Scientist: The target is the mRNA-degrading endonuclease HigB of the HigAB toxin-antitoxin module, from Pseudomonas.

Target sequence: MHLLGRDKLGPLKGRDKGLDKWIVSWVSEVIHASWNDSADLLAQFPKAQQIASGIFRFCVVTGNYMIEVRVAFPQRVALITTLITIEESNGH

Starting antibody Fv, VH and VL: VH: EVQLVESGGGLVQPGGSLRLSCAASGFTVRDYAMHWVRQAPGKGLEWVASIDIIIGYIYYADSVKGRFTISADTSKNTAYLQMNSLRAEDTAVYYCARGSAPRPNRLEYWGQGTLVTVSS VL: DIQMTQSPSSLSASVGDRVTITCRASQSINNNLAWYQQKPGKAPKLLIYSASSLQSGVPSRFSGSRSGTDFTLTISSLQPEDFATYYCQQEWSEPVTFGQGTKVEIK

Folding the sequences together gives this model.
Amino acid sequence: MHLLGRDKLGPLKGRDKGLDKWIVSWVSEVIHASWNDSADLLAQFPKAQQIASGIFRFCVVTGNYMIEVRVAFPQRVALITTLITIEESNGH
Amino acid sequence: EVQLVESGGGLVQPGGSLRLSCAASGFTVRDYAMHWVRQAPGKGLEWVASIDIIIGYIYYADSVKGRFTISADTSKNTAYLQMNSLRAEDTAVYYCARGSAPRPNRLEYWGQGTLVTVSS
Amino acid sequence: DIQMTQSPSSLSASVGDRVTITCRASQSINNNLAWYQQKPGKAPKLLIYSASSLQSGVPSRFSGSRSGTDFTLTISSLQPEDFATYYCQQEWSEPVTFGQGTKVEIK
């Protein structure tokens, strides 16, 4: 996929070594993916959530962030639109 | 401040052509989905067409497909609707609308509209 | 295509009344529903997005809710400036589709 909008990941960079490694791996997986439809995407990323037609949220390894991506399958474009910060709730 | 200003509406005979313009300010048209939505007198809202330059897609309502062409000129920060083979049922106020950044089909900002009248 | 069935087509109400407008999607759209207000001679204005989120500058008397494919716009205490036509719209996919509209009139 042609991955666009990578500048939206700027707030995550340099915070944690594990997070930095996850971002590099995730970016590589998306760039090398050839998804024809949402089923291909969800097969590779089974924890991803489809929010709307062509819009997906990916859980970042820490669970504190989600990356929202707009995917145009015929054009083979993946556009990062939003970085979502989730309040820490795991200790309820 | 986000603004959308439509122009190019008017009176035209059936089978005629018009080109509508949507001049945008406060944002770059390249970065958002741009839409045309029309409203016939006393009727509801009808989506007409969409363009998204970054994703590289264009969509049309079935009622206008093959007759209307949506385009954009990033150097002028303007979207267009070329309307050909106009019919009486195309008579409406035509609104330009901008999608939101996270949701292309959330029509966050609207222009004030331009009236197109197709009559003999 | 996703059809949006809006009801009622019109209603009459007094200032201070609680007003409820409903919209049904022909298929699952998750929470991808917007509500717009339109006054005569004016462009539509976004009120609510994602079924229940208020757009910036919208008064808190407006609220939205979802039950499956059924969506509701509620005005808790109708004000004079709220007499308008309201449209639902699905945000899920193209073609973009609207409900037929609900005209809220002075009783």
């Amino acid at each position: 996929m042609h991955l666009l909008g990578r500048d939206k990941l700027g707030p995550l960079k340099g915070r944690d070594k594990g997070l930095d490694k996850w971002i590099v791996s995730w970016v590589s997986e998306v760039i090398h993916a050839s998804w024809n439809d949402s089923a291909d995407l969800l097969a590779q990323f089974p924890k991803a959530q489809q929010i709307a037609s062509g819009i997906f949220r990916f859980c970042v390894v820490t669970g504190n962030y989600m990356i929202e991506v707009r995917v145009a399958f015929p054009q083979r474009v993946a556009l990062i639109t939003t970085l979502i910060t989730i309040e820490e709730s795991n200790g309820h | 401040e986000v603004q959308l200003v439509e122009s190019g509406g008017g009176l035209v005979q059936p089978g005629g052509s018009l080109r509508l313009s949507c001049a945008a300010s406060g944002f770059t048209v390249r970065d958002y989905a741009m839409h045309w939505v029309r409203q016939a007198p006393g009727k509801g809202l009808e989506w007409v067409a969409s363009i998204d330059i970054i994703i590289g897609y264009i969509y049309y309502a079935d009622s206008v497909k093959g007759r209307f062409t949506i385009s954009a000129d990033t150097s002028k920060n303007t979207a267009y609707l070329q309307m050909n083979s106009l019919r009486a049922e195309d008579t409406a106020v035509y609104y330009c609308a901008r999608g939101s950044a996270p949701r292309p089909n959330r029509l966050e900002y609207w222009g004030q509209g331009t009236l197109v009248t197709v009559s003999s | 295509d996703i059809q949006m069935t809006q009801s009622p087509s019109s209603l009459s109400a007094s200032v201070g009344d609680r007003v409820t407008i409903t919209c049904r999607a022909s298929q699952s759209i998750n929470n991808n529903l917007a509500w717009y207000q339109q006054k005569p001679g004016k462009a539509p204005k976004l009120l609510i997005y994602s079924a229940s989120s208020l757009q910036s500058g919208v008064p808190s008397r407006f609220s939205g809710s979802r039950s499956g494919t059924d969506f509701t716009l509620t005005i808790s205490s109708l004000q004079p400036e709220d007499f308008a036509t309201y449209y639902c719209q699905q945000e899920w996919s193209e073609p973009v589709t609207f409900g037929q509209g609900t005209k809220v009139e002075i009783k």

All structures and changes in binding here come from prediction, not experiment.

Scientist: Numbering sequentially along each chain, the first step is VH p.Gly56Glu + VH p.Arg103Ile. What happens?

Colleague: Gly56, in CDR-H2, grazes target Gln75. Arg103, in CDR-H3, rests on target Ile55 and forms a salt bridge with target Glu68, near the like-charged target Arg57. The variant scores far below the start and has no reliable pose. Isoleucine cannot make that bridge, a plausible cause, though either edit could be responsible.

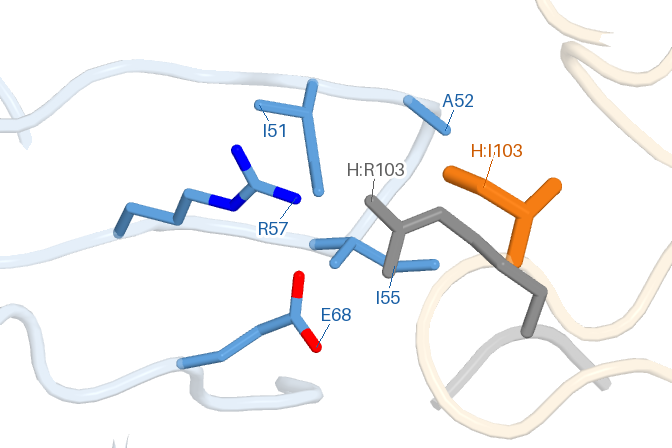
VH p.Arg103Ile near target Ile55, Arg57 and Glu68, with the old side chain gray, the new one orange and target residues blue. Only one of the repeated predictions is pictured each time, with dashes for its possible hydrogen bonds; a bond that most other predictions lack is treated as absent in the text.

Scientist: What about VH p.Ile54Ser + VH p.Arg103Tyr?

Colleague: Ile54, in CDR-H2, lies against target Leu79, and Arg103 pairs with target Glu68. This is far inferior to the start by the score, with an uncertain placement. Serine offers little nonpolar surface and tyrosine no positive charge, so both contacts may suffer.

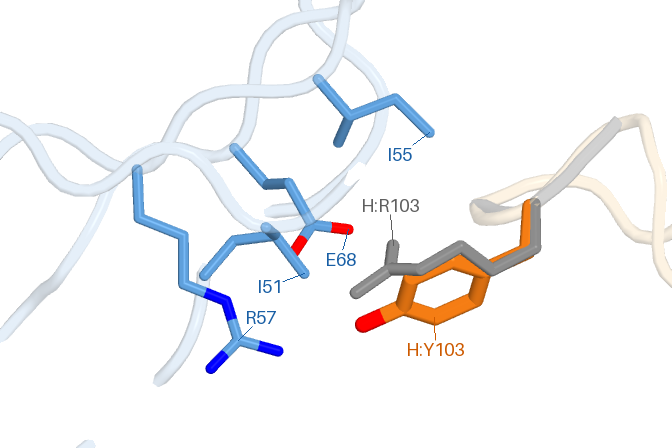
VH p.Arg103Tyr laid onto the earlier design's pose, near target Ile55, Arg57 and Glu68.

Scientist: And VH p.Pro104Leu?

Colleague: Pro104 sits against target Arg70. Replacing it scores far below the start, and no dependable pose emerges. Proline restricts the backbone, so it may hold CDR-H3 in a shape that presents neighboring Arg103 to the target.

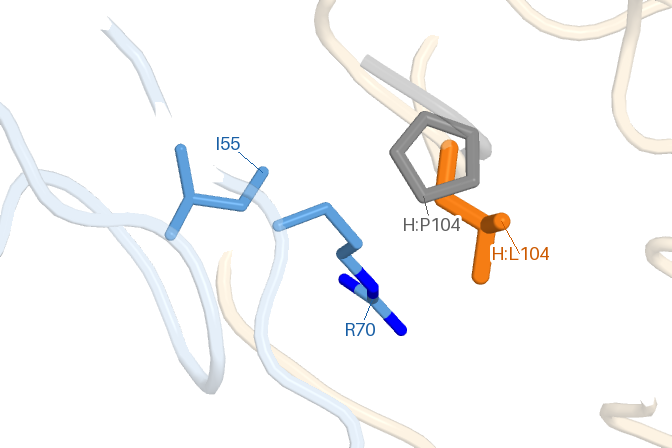
VH p.Pro104Leu beside target Ile55 and Arg70.

Scientist: How does VH p.Asp52Glu + VH p.Pro102Thr fare?

Colleague: Asp52, in CDR-H2, forms a salt bridge with target Arg70, while Pro102 only brushes target Ile55, Glu68, Thr81 and Thr82. The pair scores above the start and becomes the best design so far. Glu52 keeps the bridge, and Thr102 settles against target Thr82. Arg70 gains a second salt bridge, from VL Glu94, while its contact with VH Pro104 fades. The longer acid may let both chains reach that arginine, but the credit cannot be divided between the edits.

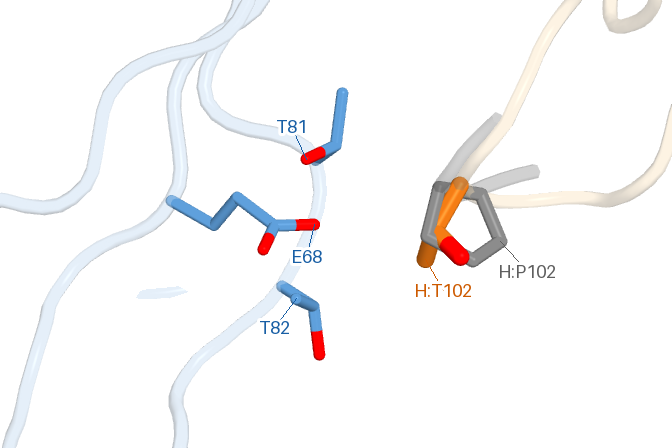
VH p.Pro102Thr beside target Glu68, Thr81 and Thr82.

Scientist: From there, what does VH p.Ser100His do?

Colleague: Ser100, in CDR-H3, has no lasting contact with the target. The edit is superior by the score, so the best design so far now carries VH Glu52, His100 and Thr102. Histidine makes no lasting contact either, which leaves the gain unexplained. An effect on loop shape is only a guess.

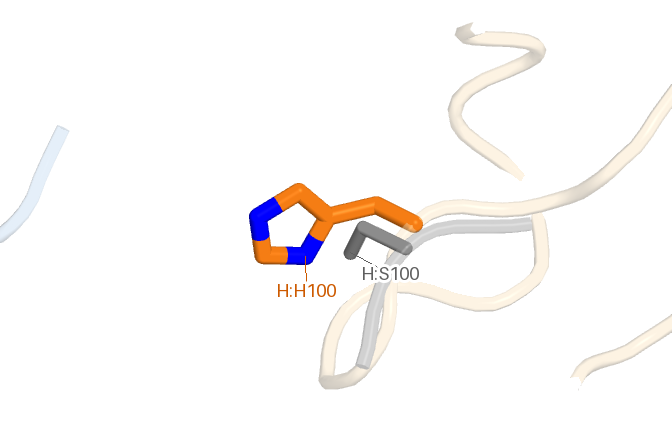
VH p.Ser100His, with no target residue near enough to draw.

Scientist: Next is VH p.Ile54Trp + VL p.Ser53Asn.

Colleague: Ile54 leans on target Leu79, and VL Ser53, in CDR-L2, grazes target His92. Together the edits score far below the best design so far. Trp54 reaches target Val77 and Leu79, but VH Ile55 loses both, along with target Arg70. Asn53 has no stable contact. The bulky ring probably crowds its neighbor off the hydrophobic patch, although the VL edit may contribute.

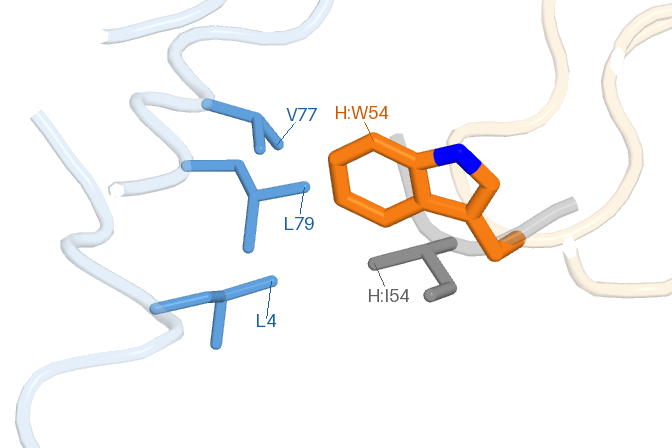
VH p.Ile54Trp near target Leu4, Val77 and Leu79.

Scientist: What about VH p.Ala101Pro?

Colleague: Ala101 makes no consistent target contact. The variant scores about level with the best design so far and is not kept. Pro101 also stays clear of the target, while VH Tyr57 now meets target Arg70, Ala72 and Gln75. The loop seems to tolerate proline here, and the added contacts bring no evident predicted gain.

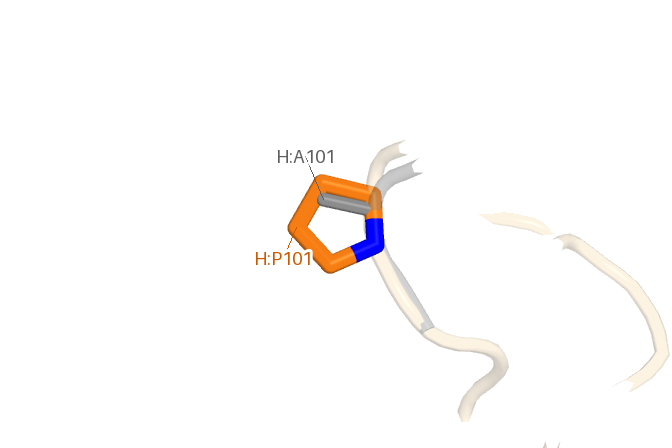
VH p.Ala101Pro, with no target residue within drawing range.

Scientist: And VH p.Pro104Glu?

Colleague: By now Pro104 only skims target Ile55 and Arg70. Changing it is far inferior by the score, and the pose is unreliable. An acid near Arg70 might look attractive, but both a nonpolar and a charged replacement fare poorly. That suggests proline matters more for loop shape than for direct contact.

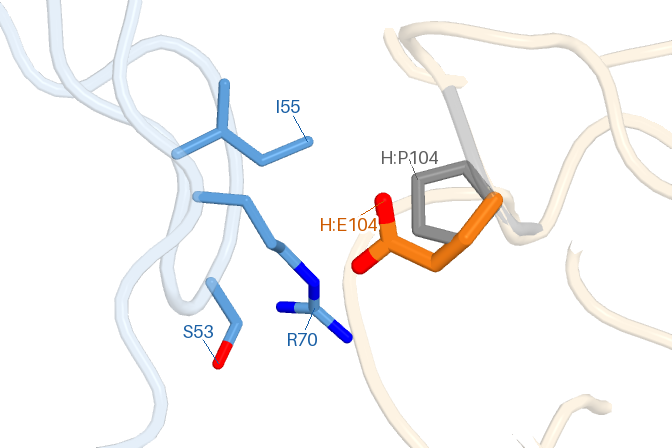
VH p.Pro104Glu laid onto the earlier design's pose, near target Ser53, Ile55 and Arg70.

Scientist: How about VH p.Ile54Gln + VH p.Ala101Pro?

Colleague: Ile54 touches target Leu79, while Ala101 has no regular partner. The score is essentially unchanged, so neither edit carries forward. Gln54 still lies against Leu79, and Pro101 remains out of contact. Glutamine's methylene groups may supply enough nonpolar surface without tryptophan's bulk.

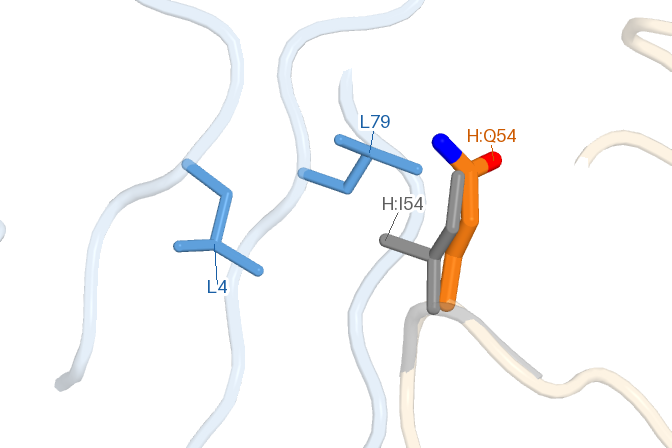
VH p.Ile54Gln near target Leu4 and Leu79.

Scientist: What comes of VH p.Ile55His + VL p.Glu94Trp?

Colleague: VH Ile55 nestles among target Arg70, Ala72, Val77 and Leu79, and VL Glu94, in CDR-L3, bridges to Arg70. This step scores far below the best design so far, with no trustworthy pose. It puts a polar ring on a largely hydrophobic patch and removes an acid from Arg70. Either could be enough.

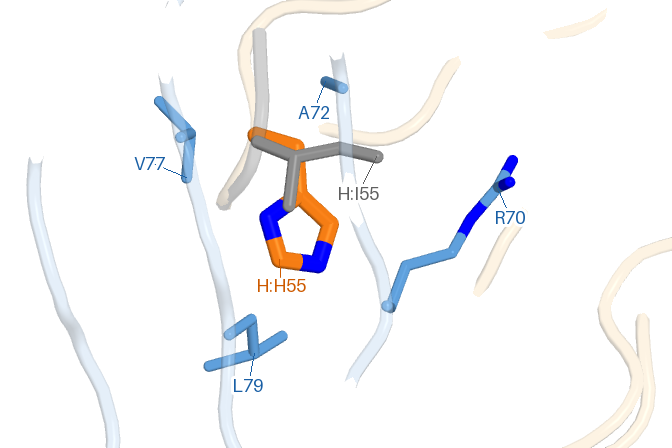
VH p.Ile55His laid onto the earlier design's pose, among target Arg70, Ala72, Val77 and Leu79.

Scientist: Then VH p.Ile55Leu + VL p.Ser50Pro?

Colleague: VH Ile55 has those same four partners, and VL Ser50, in CDR-L2, brushes target His92. By the score, the combination is far inferior. Leu55 keeps three partners but loses target Ala72, which VH Tyr57 picks up. Pro50 has no firm contact, and the bridge from VL Glu94 to target Arg70 disappears. The patch may favor isoleucine's branching, or proline may distort CDR-L2.

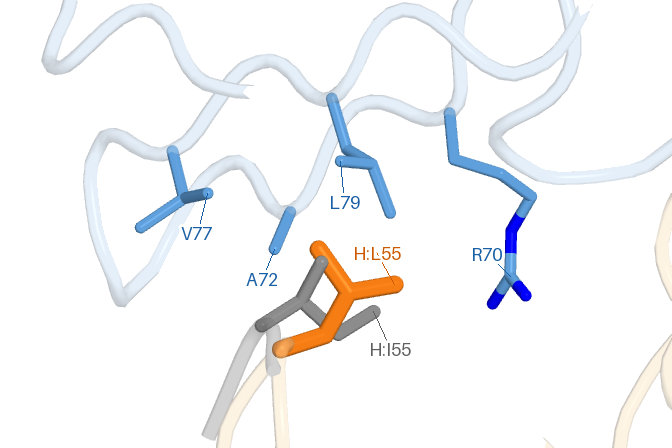
VH p.Ile55Leu among target Arg70, Ala72, Val77 and Leu79.

Scientist: What about VH p.Thr102Asp + VL p.Ser53Trp?

Colleague: Thr102 rests on target Thr82, and VL Ser53 just reaches target His92. The variant scores below the best design so far. Asp102 hydrogen-bonds to Thr82 but sits close to target Glu68. Trp53 lies against His92, and VH Tyr57 meets target Arg70, Ala72 and Gln75. Repulsion between the acids may outweigh the added contacts, though the tryptophan's effect is not isolated.

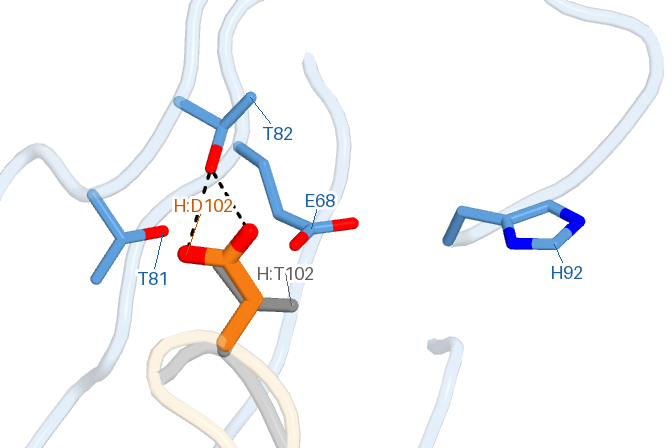
VH p.Thr102Asp near target Glu68, Thr81, Thr82 and His92.

Scientist: And VH p.Gly56Lys + VL p.Tyr49Met?

Colleague: Gly56 now hydrogen-bonds through its backbone to target Gln75, and the framework residue VL Tyr49 grazes target His92. The two edits score about even with the best design so far and are left out. Lys56 preserves the hydrogen bond, while Met49 has no persistent contact. A backbone bond needs no particular side chain, which probably explains why lysine fits.

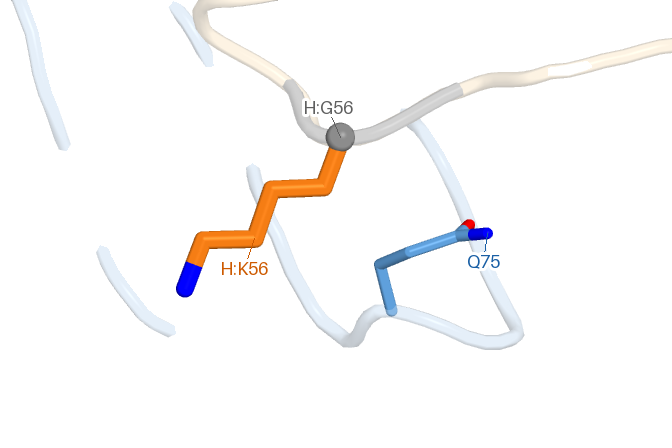
VH p.Gly56Lys beside target Gln75.

Scientist: How does VL p.Tyr49Phe + VL p.Ser50Thr do?

Colleague: Both original residues have only a glancing contact with target His92. The score hardly moves, and the best design so far stands. Neither replacement holds on to the target, suggesting that this edge contributes little to predicted binding.

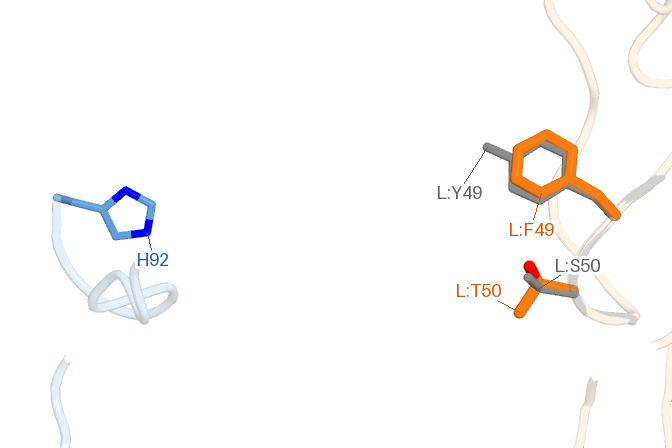
VL p.Tyr49Phe + VL p.Ser50Thr near target His92.

Scientist: What about VH p.Ile54Gln alone?

Colleague: Ile54's partner is still target Leu79. The edit is roughly equal by the score and is not adopted. Glutamine keeps that contact, so its earlier tolerance does not seem to depend on Pro101. A medium-sized side chain appears sufficient, even with a polar tip.

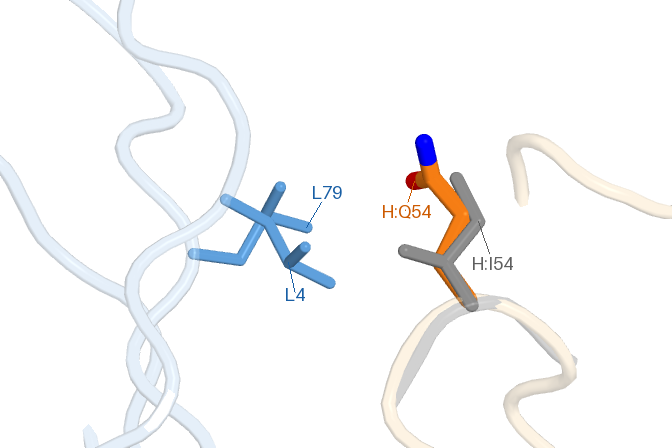
VH p.Ile54Gln beside target Leu4 and Leu79.

Scientist: And VH p.Arg103Trp?

Colleague: Arg103 still bridges to target Glu68, close to target Arg57. Tryptophan scores far below the best design so far and yields no convincing pose. This edit stands alone, so the loss belongs to position 103. All three uncharged replacements appear in poorly scoring variants, suggesting that the bridge is worth more than any relief from repulsion by Arg57.

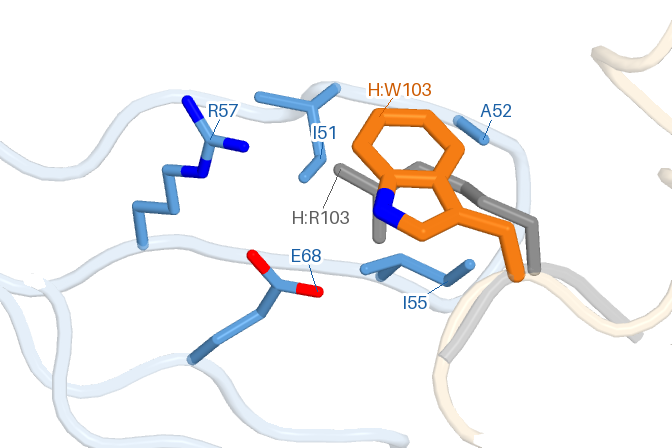
VH p.Arg103Trp near target Ile55, Arg57 and Glu68.

Scientist: What happens with VH p.Glu52Asp + VH p.Arg106Gln?

Colleague: Glu52 pairs with target Arg70, and Arg106, in CDR-H3, has no sustained target contact. The result is inferior by the score. Asp52 keeps its own bridge and Gln106 stays out of contact, but VL Glu94 loses its bridge to Arg70. This mirrors the earlier step and supports the idea that the longer acid helps both bridges form, although an indirect effect of Gln106 remains possible.

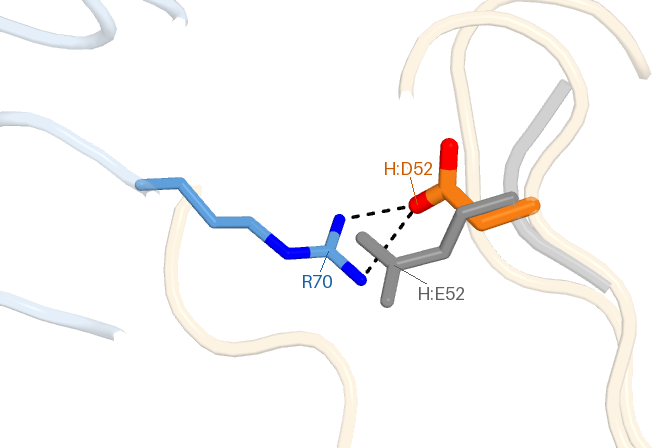
VH p.Glu52Asp beside target Arg70.

Scientist: Which design is best overall?

Colleague: The one carrying VH p.Asp52Glu + VH p.Ser100His + VH p.Pro102Thr, with VL unchanged. It scores far above the start, and its predicted interface is moderately confident.

Final sequence: VH: EVQLVESGGGLVQPGGSLRLSCAASGFTVRDYAMHWVRQAPGKGLEWVASIEIIIGYIYYADSVKGRFTISADTSKNTAYLQMNSLRAEDTAVYYCARGHATRPNRLEYWGQGTLVTVSS VL: DIQMTQSPSSLSASVGDRVTITCRASQSINNNLAWYQQKPGKAPKLLIYSASSLQSGVPSRFSGSRSGTDFTLTISSLQPEDFATYYCQQEWSEPVTFGQGTKVEIK

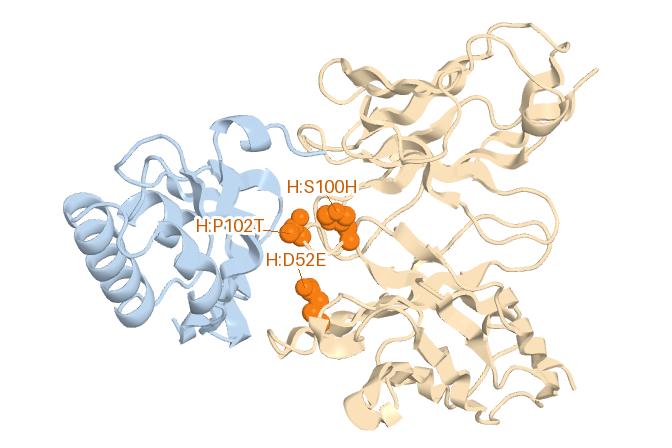
The whole final complex, with the target pale blue, the binder pale orange and side chains that differ from the start as orange spheres.

Scientist: So what does this target want from a binder?

Colleague: The predictions favor complementary charges beside a hydrophobic patch on the target's strands. Target Arg70 takes two glutamates, VH Glu52 and VL Glu94, and target Glu68 takes VH Arg103. VH Ile55 covers target Ala72, Val77 and Leu79, helped by a medium-sized isoleucine or glutamine at VH 54.

In CDR-H3, they favor Pro104, probably for shape, a neutral Thr102 against target Thr82, and His100 for reasons the contacts don't reveal. Backbone hydrogen bonds link VH 56 to target Gln75, VL Asn32 to target Ile51 and VL Trp92 to target Ser53. Trp92 also lies against target Gln50 and Ala52, though neither of those VL positions is varied.

The predictions argue most clearly against replacing VH Arg103 or Pro104. From paired edits, they also caution against altering VH Ile55, adding bulk at VH 54, putting an acid near target Glu68, or losing either salt bridge to target Arg70.